Swapping side chains in a minibinder against a DUF126 domain

The target was a DUF126 domain-containing protein from an Acidimicrobiia bacterium.

Target sequence: MVRYGSTPIIPGEAQGSSLVLDQPLSWWGGVDPVTGTVIDRNHPRRGTCLTGRILILPHGRGSSGGSAVLAESMRLQTAPSALILREVDPILVVGVAAGMELYENTTCPLLVADSVYHRLSTNRPTRVYRDGTIEQS

Starting binder sequence: MKEELKELMKIVEKMIERVAEKGNKEKEKIYVELYDLLLEALKEGKSPEEIAEIIKDFYKENFNN

Predicted complex (target, then binder):
């Protein structure tokens, strides 16, 4: 069991299998909110389902429409269980905030793990806590 | 960009309505401020990068947990 500290932007608790994306992802045009799947034809993870994962990525890609797609993913229960970013990404922050404010029983903690980002492993049991602690087995 | 920004503003409007229904005056003021910043950005024709910075700075200033 390894523990890392991070900065919670949207605090909460979640657990799931980690999924590390080596490249940024745009929710606008790159994620299908119905299936929870990466649909960007040029993304290395095309075809991968994000639903329920502890998703680890450097940041999103810059379309403000991505907030709406992420919020819709939360409404449809296809969103990741949590987001761990290398850097603050306000489009994703607004997307999660909107999903939580607009819809009942939706959560998606969002953490920034700048200094420890590169130590996080893919496909590992992972928990996140309200204080920004990340545990991986 | 103008259409994408208008869609984001519609989302923020819905957030304002929801928090007002719940009686959360603090969040209501915060999201009204966000709406006003985005409206200004729309009027000024701000770039996608500039809009992302506005939202980033807004969240840092208003949410510290």

All structures and binding outcomes described here came from computation, and none was measured.

1. The first mutant, p.Ile11Met, was a far better predicted binder than the starting design. The start had no reliable placement on the target, whereas the new Met11, in binder helix 1, lay against target Ser67, Ala68, Val94 and Ala98. A flexible, unbranched side chain probably suited this patch of small, mostly nonpolar residues. The mutant became the template, the best design so far and the basis for further swaps.

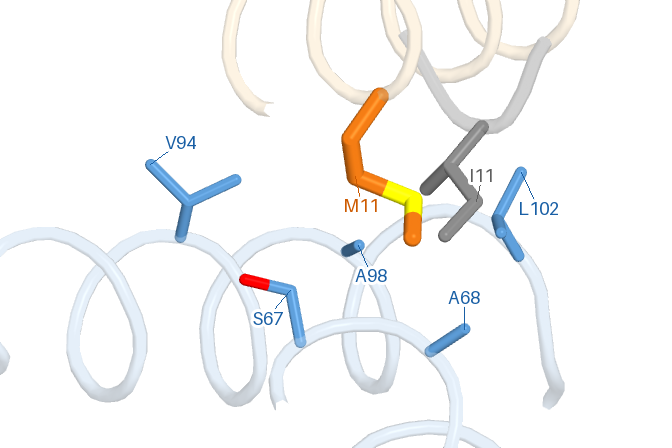
The p.Ile11Met swap, with the old side chain gray, the new one orange, and target Ser67, Ala68, Val94, Ala98 and Leu102 blue. The close-ups each come from a single predicted structure, whose polar contacts are dashed; the text goes by what most predictions agree on, which may be fewer bonds.

2. In helix 3, p.Phe63Glu was predicted to be very harmful. Binder Phe63 had only grazed target Pro11 and Arg130, yet with glutamate there the complex could no longer be modelled with confidence. Such light contacts did not explain so large a loss.

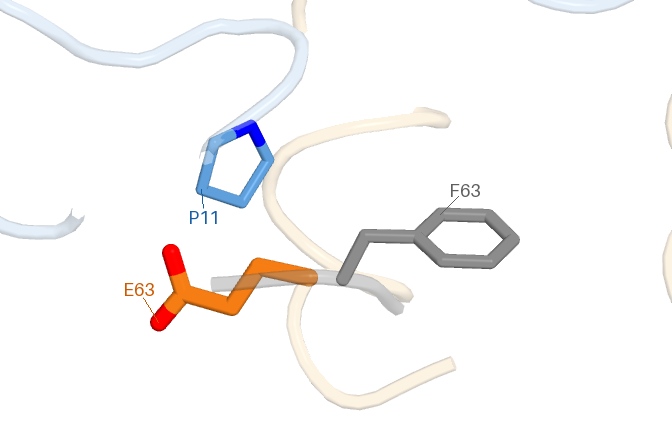
The p.Phe63Glu swap, shown with target Pro11.

3. The calculation strongly disfavored p.Glu7Ser + p.Met11Tyr + p.Ile55Met. In the template, Glu7 had rested on target Ser64, Met11 on the patch around target Val94, and Ile55 on target Pro90 and Val93. The mutant found no dependable binding position. Tyrosine may have been too bulky for the methionine's site, but no swap was tested separately.

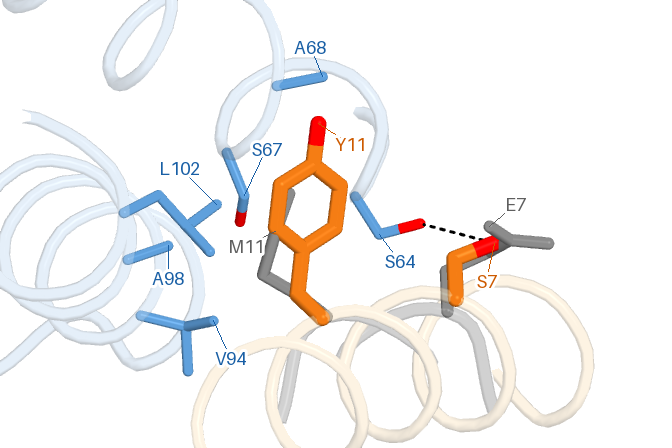
The p.Glu7Ser + p.Met11Tyr swaps with target Ser64, Ser67, Ala68, Val94, Ala98 and Leu102.

4. Mutant p.Phe63Tyr was inferior to the template by the score. The new tyrosine brushed target Glu101 instead of Pro11 and Arg130. An aromatic ring was apparently not enough at this position, although the faint contacts left the cost of the added hydroxyl unexplained.

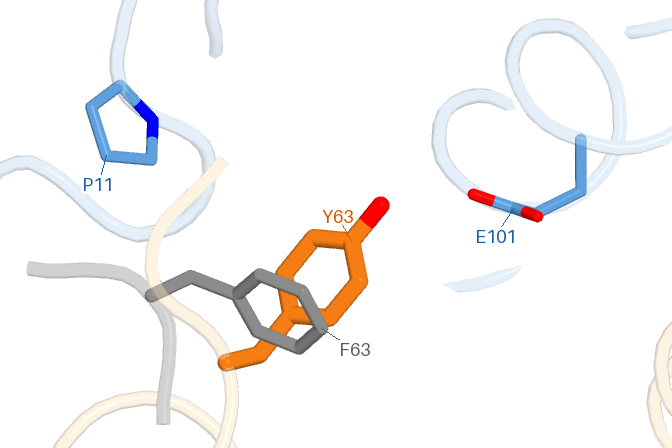
The p.Phe63Tyr swap with target Pro11 and Glu101.

5. Combining p.Leu8Lys + p.Met11Leu + p.Tyr59Phe gave a poorer predicted binder. It sat differently on the target, and neither Lys8 nor Leu11 of the binder made a lasting contact. Binder Tyr59 had reached target Ile9, Ile10, Val93 and Ala97, of which Phe59 kept only Ala97. Because binder Leu8 had covered the nonpolar target residues Pro90, Ile91 and Val94, a charge there was a plausible but unproven cause of the shift.

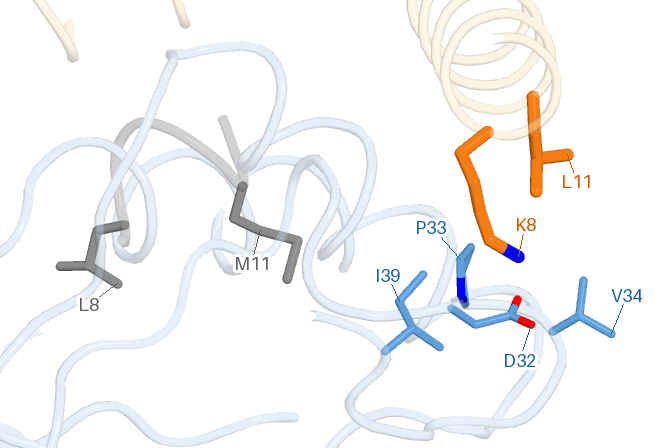
The p.Leu8Lys + p.Met11Leu swaps, with the old binder overlaid on the new pose, near target Asp32, Pro33, Val34 and Ile39.

6. The helix 1 swap p.Arg18Gln was predicted to be harmful. Glutamine still leaned on target Leu102 but, being neutral, could not keep the arginine's salt bridge to target Glu104. Binder Lys22 also lost its bridge to that glutamate, and binder Asn64 its packing against target Pro8. This suggested that positive charge was useful opposite target Glu104.

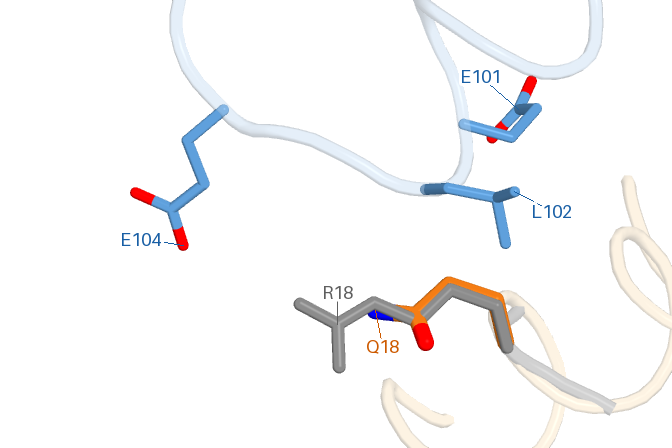
The p.Arg18Gln swap with target Glu101, Leu102 and Glu104.

7. With p.Phe63Ile, the design was disfavored by the calculation. Isoleucine had no persistent target contact, while binder Tyr59 slipped off target Ile10 and binder Asn64 no longer nestled against target Pro8. Charged, polar aromatic and branched nonpolar replacements had now all fallen short, so the phenylalanine may have helped position the end of helix 3.

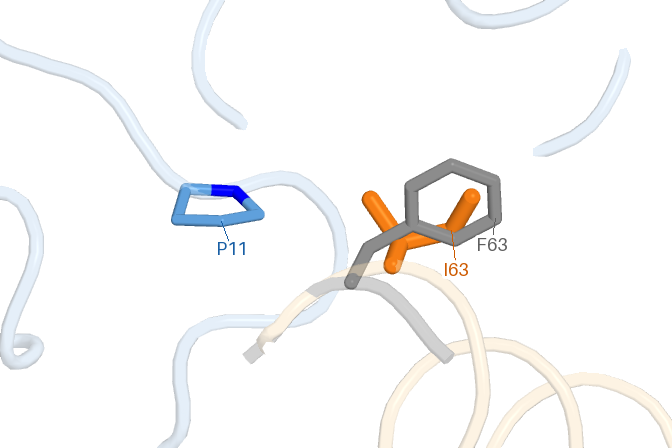
The p.Phe63Ile swap, shown with target Pro11.

8. Mutant p.Met11Leu + p.Ala52Ser + p.Lys56Arg was a poorer predicted binder than the template. Binder Leu11 retained target Ser67 and Ala98 but missed Ala68 and Val94. In helix 3, Ala52 had sat against target Val88 and Pro90, and Lys56 against target Ile9 and Val88; their replacements merely skimmed Pro90 and Val88, respectively. The salt bridges to target Glu104 also disappeared, as did binder Met15's contact with target Glu101. This broad loosening could not be assigned to one swap.

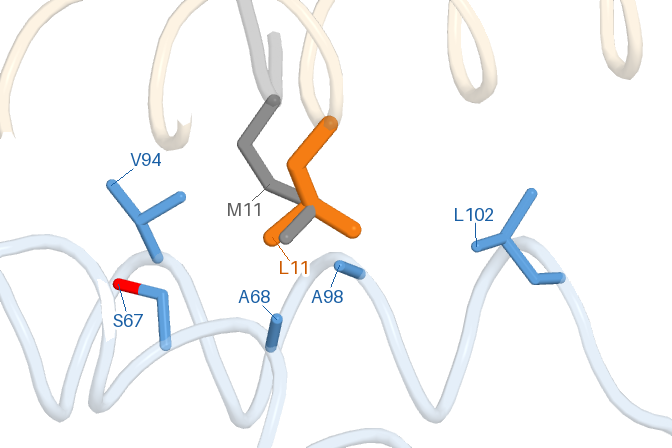
The p.Met11Leu swap with target Ser67, Ala68, Val94, Ala98 and Leu102.

9. By the score, p.Lys22Tyr + p.Ile55Tyr was far inferior. Binder Lys22 had paired with target Glu104, and binder Ile55 had fitted against target Pro90 and Val93, but the mutant could not be placed reliably. Crowding by a large ring at position 55, loss of the charge, or both may have been responsible.

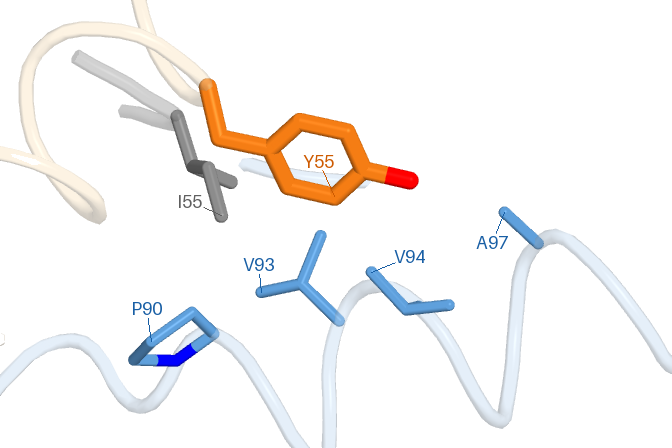
The p.Ile55Tyr swap with target Pro90, Val93, Val94 and Ala97.

10. Near the start of helix 1, p.Glu4Met was predicted to be very helpful. The glutamate had lain against Ser64 in a target loop, whereas methionine settled on target Ile91. Exchanging a carboxylate for a nonpolar side chain probably extended the hydrophobic surface already formed by binder Leu8 and Met11. This mutant became the template.

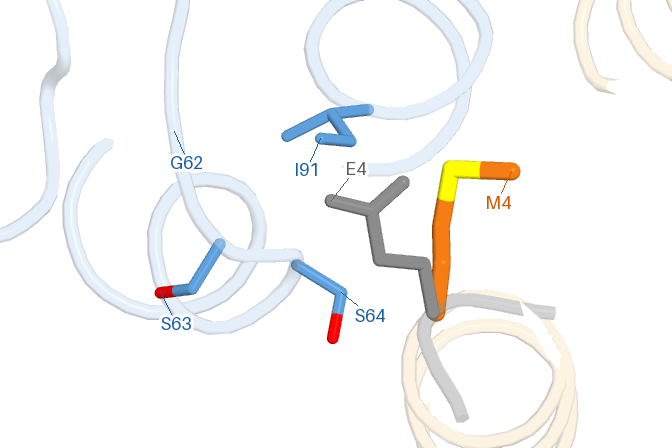
The p.Glu4Met swap with target Gly62, Ser63, Ser64 and Ile91.

11. The calculation favored p.Lys10Ser + p.Val19Leu, and both swaps were carried forward. Their own contacts offered little explanation: position 10 had no stable target partner before or after, and Leu19 touched target Glu101 more lightly than valine had. Elsewhere, binder Glu7 gained hydrogen bonds to the backbone of target Gly65 and Gly66, while binder Tyr31 lost its hydrogen bond and packing with target Glu101. The benefit may therefore have been indirect, through better seating of helix 1.

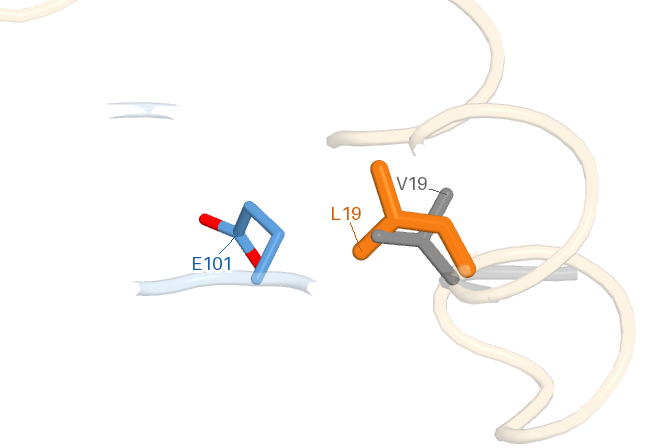
The p.Val19Leu swap, shown with target Glu101.

12. Mutant p.Leu19Gln + p.Asn64Gln was inferior to the new template by the score. Binder Gln19 and Tyr31 gained hydrogen bonds to target Glu101, and binder Lys14 settled against target Leu102. However, binder Lys22 lost its hydrogen bond to the backbone of target Glu101, as did position 64 with the backbone of target Pro8. Polar groups give up water to pair, which may be why the new bonds brought no net gain.

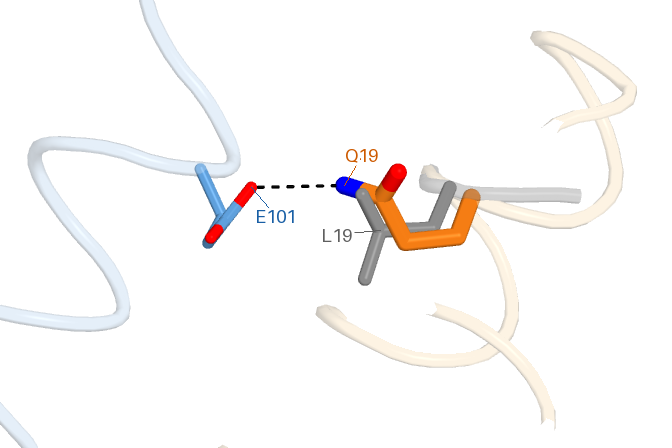
The p.Leu19Gln swap, shown with target Glu101.

13. On its own, p.Asn64Gln was predicted to be harmless but no improvement, so the template stayed. In the binder's terminal loop, Asn64 had hydrogen-bonded to the backbone of target Pro8, while the longer glutamine made no consistent contact. That bond seemed dispensable, which pointed to Gln19, alone or in combination, as the previous mutant's liability.

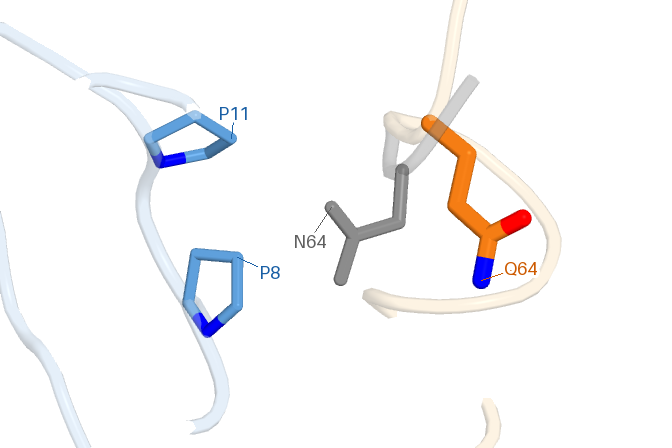
The p.Asn64Gln swap with target Pro8 and Pro11.

14. Together, p.Met15Ile + p.Ile51Val + p.Tyr59Phe made a better predicted binder, which became the template. Binder Ile15 kept the contacts with target Ala97, Ala98 and Glu101, and binder Val51 stayed on target Pro90. Binder Phe59 held target Ile9 and Val93 and added Ala97. Binder Tyr31, Lys60 and Asn64 also gained packing against target Glu101, Thr7 and Pro8, respectively. A ring without a hydroxyl may have suited its nonpolar surroundings, but Phe59 had also appeared in the disfavored fifth mutant, and the credit belonged to the whole set.

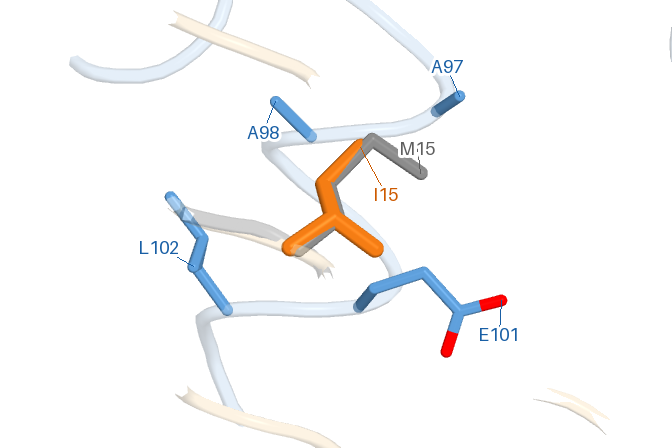
The p.Met15Ile swap with target Ala97, Ala98, Glu101 and Leu102.

15. The calculation treated p.Lys14Leu + p.Ala52Lys + p.Asn64Gln as about equal to the template, and the swaps were not kept. Binder Leu14, like the lysine, only grazed target Leu102. Binder Lys52 remained on target Pro90 and traded Val88 for a salt bridge to target Glu87. Binder Gln64 held target Pro8 but lost Pro11, while binder Phe59 reached target Ile10. The gains and losses may have balanced.

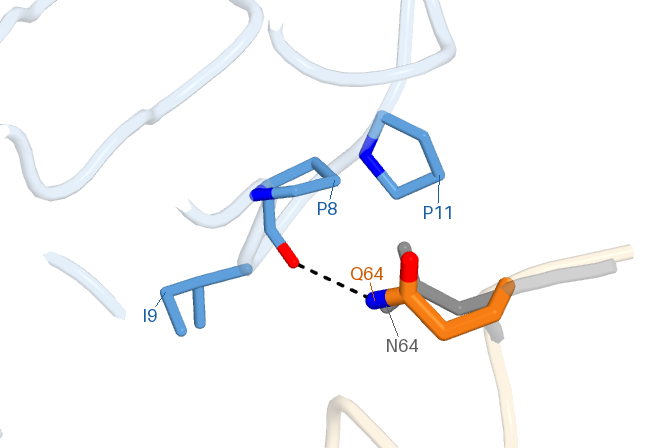
The p.Asn64Gln swap with target Pro8, Ile9 and Pro11.

16. Taken alone, p.Lys14Leu left predicted binding about the same and was not retained. Either side chain made only glancing contact with target Leu102, so the added hydrophobicity probably had little surface to cover. Binder Arg18 gained a hydrogen bond to that residue's backbone, and binder Asn64 drew away from target Pro11.

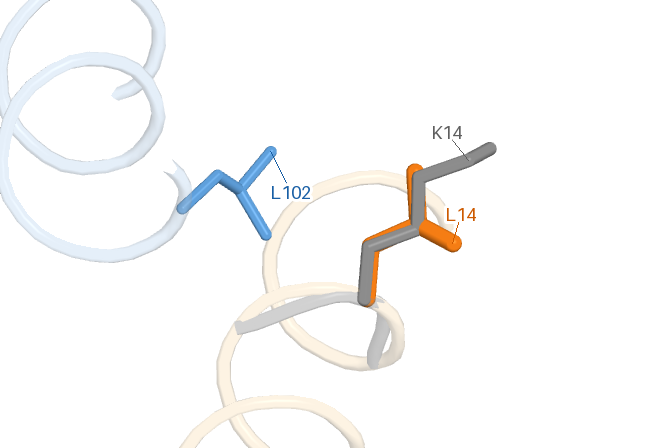
The p.Lys14Leu swap, shown with target Leu102.

17. Mutant p.Lys14Leu + p.Glu26Arg was roughly level with the template by the score and did not replace it. Position 26, in helix 2, had no regular target partner with either charge, and Leu14 again just brushed target Leu102. Binder Arg18 bonded to the backbone of that target leucine, binder Phe59 gained target Ile10, and binder Asn64 lost its packing against target Pro8, with little net effect.

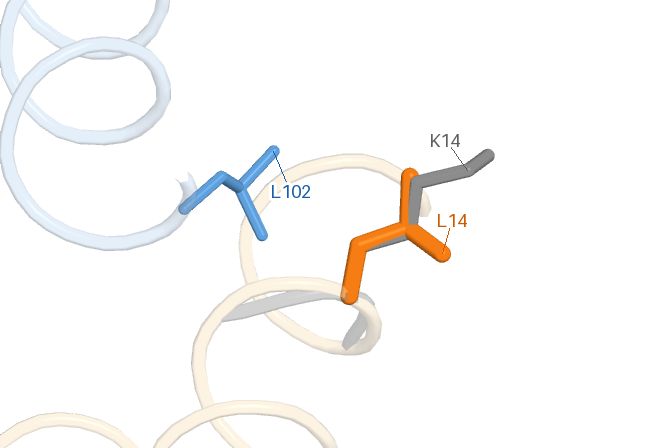
The p.Lys14Leu swap beside target Leu102.

The best design overall was the fourteenth mutant, a far better predicted binder than the start, with a confidently modelled interface. It carried p.Glu4Met + p.Lys10Ser + p.Ile11Met + p.Met15Ile + p.Val19Leu + p.Ile51Val + p.Tyr59Phe.

Final binder sequence: MKEMLKELMSMVEKIIERLAEKGNKEKEKIYVELYDLLLEALKEGKSPEEVAEIIKDFFKENFNN

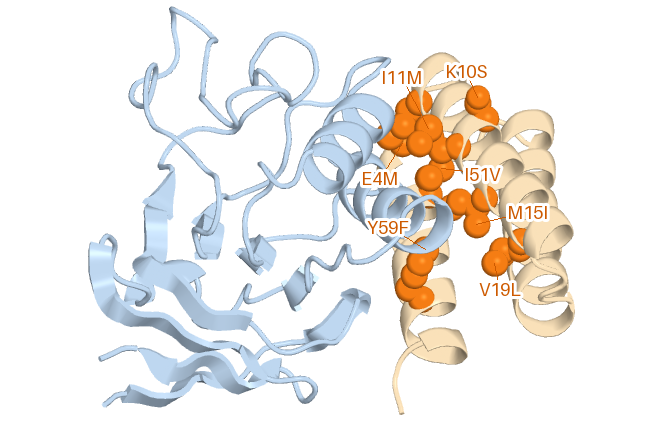
The final complex, with the target pale blue, the binder pale orange, and side chains that differ from the start as orange spheres.

The predictions favored a binder that covered the target's largely nonpolar helical surface from Pro90 to Ala98. Binder helix 1 did so with Met4, Leu8, Met11 and Ile15, and the clearest gains came from flexible, nonpolar methionines at positions 4 and 11. Helix 3 supplied Val51, Ala52 and Ile55 around target Pro90, and the Phe59 ring against target Ile9, Val93 and Ala97.

Around this core, the favored design placed binder Glu7 against the backbone of target Gly65 to Ser67. The positive charges of binder Arg18 and Lys27 faced target Glu104 and Glu101, respectively, while binder Lys56 and Lys60 lay along target Val88, Thr7 and Ile9. Binder positions 14, 26 and 64 appeared tolerant of the swaps tried.

The calculations argued against neutralizing binder Arg18 or replacing binder Phe63, however peripheral that ring looked. Less certainly, because those swaps came in groups, they also disfavored lysine at binder position 8, leucine or tyrosine at 11, and methionine or tyrosine at 55.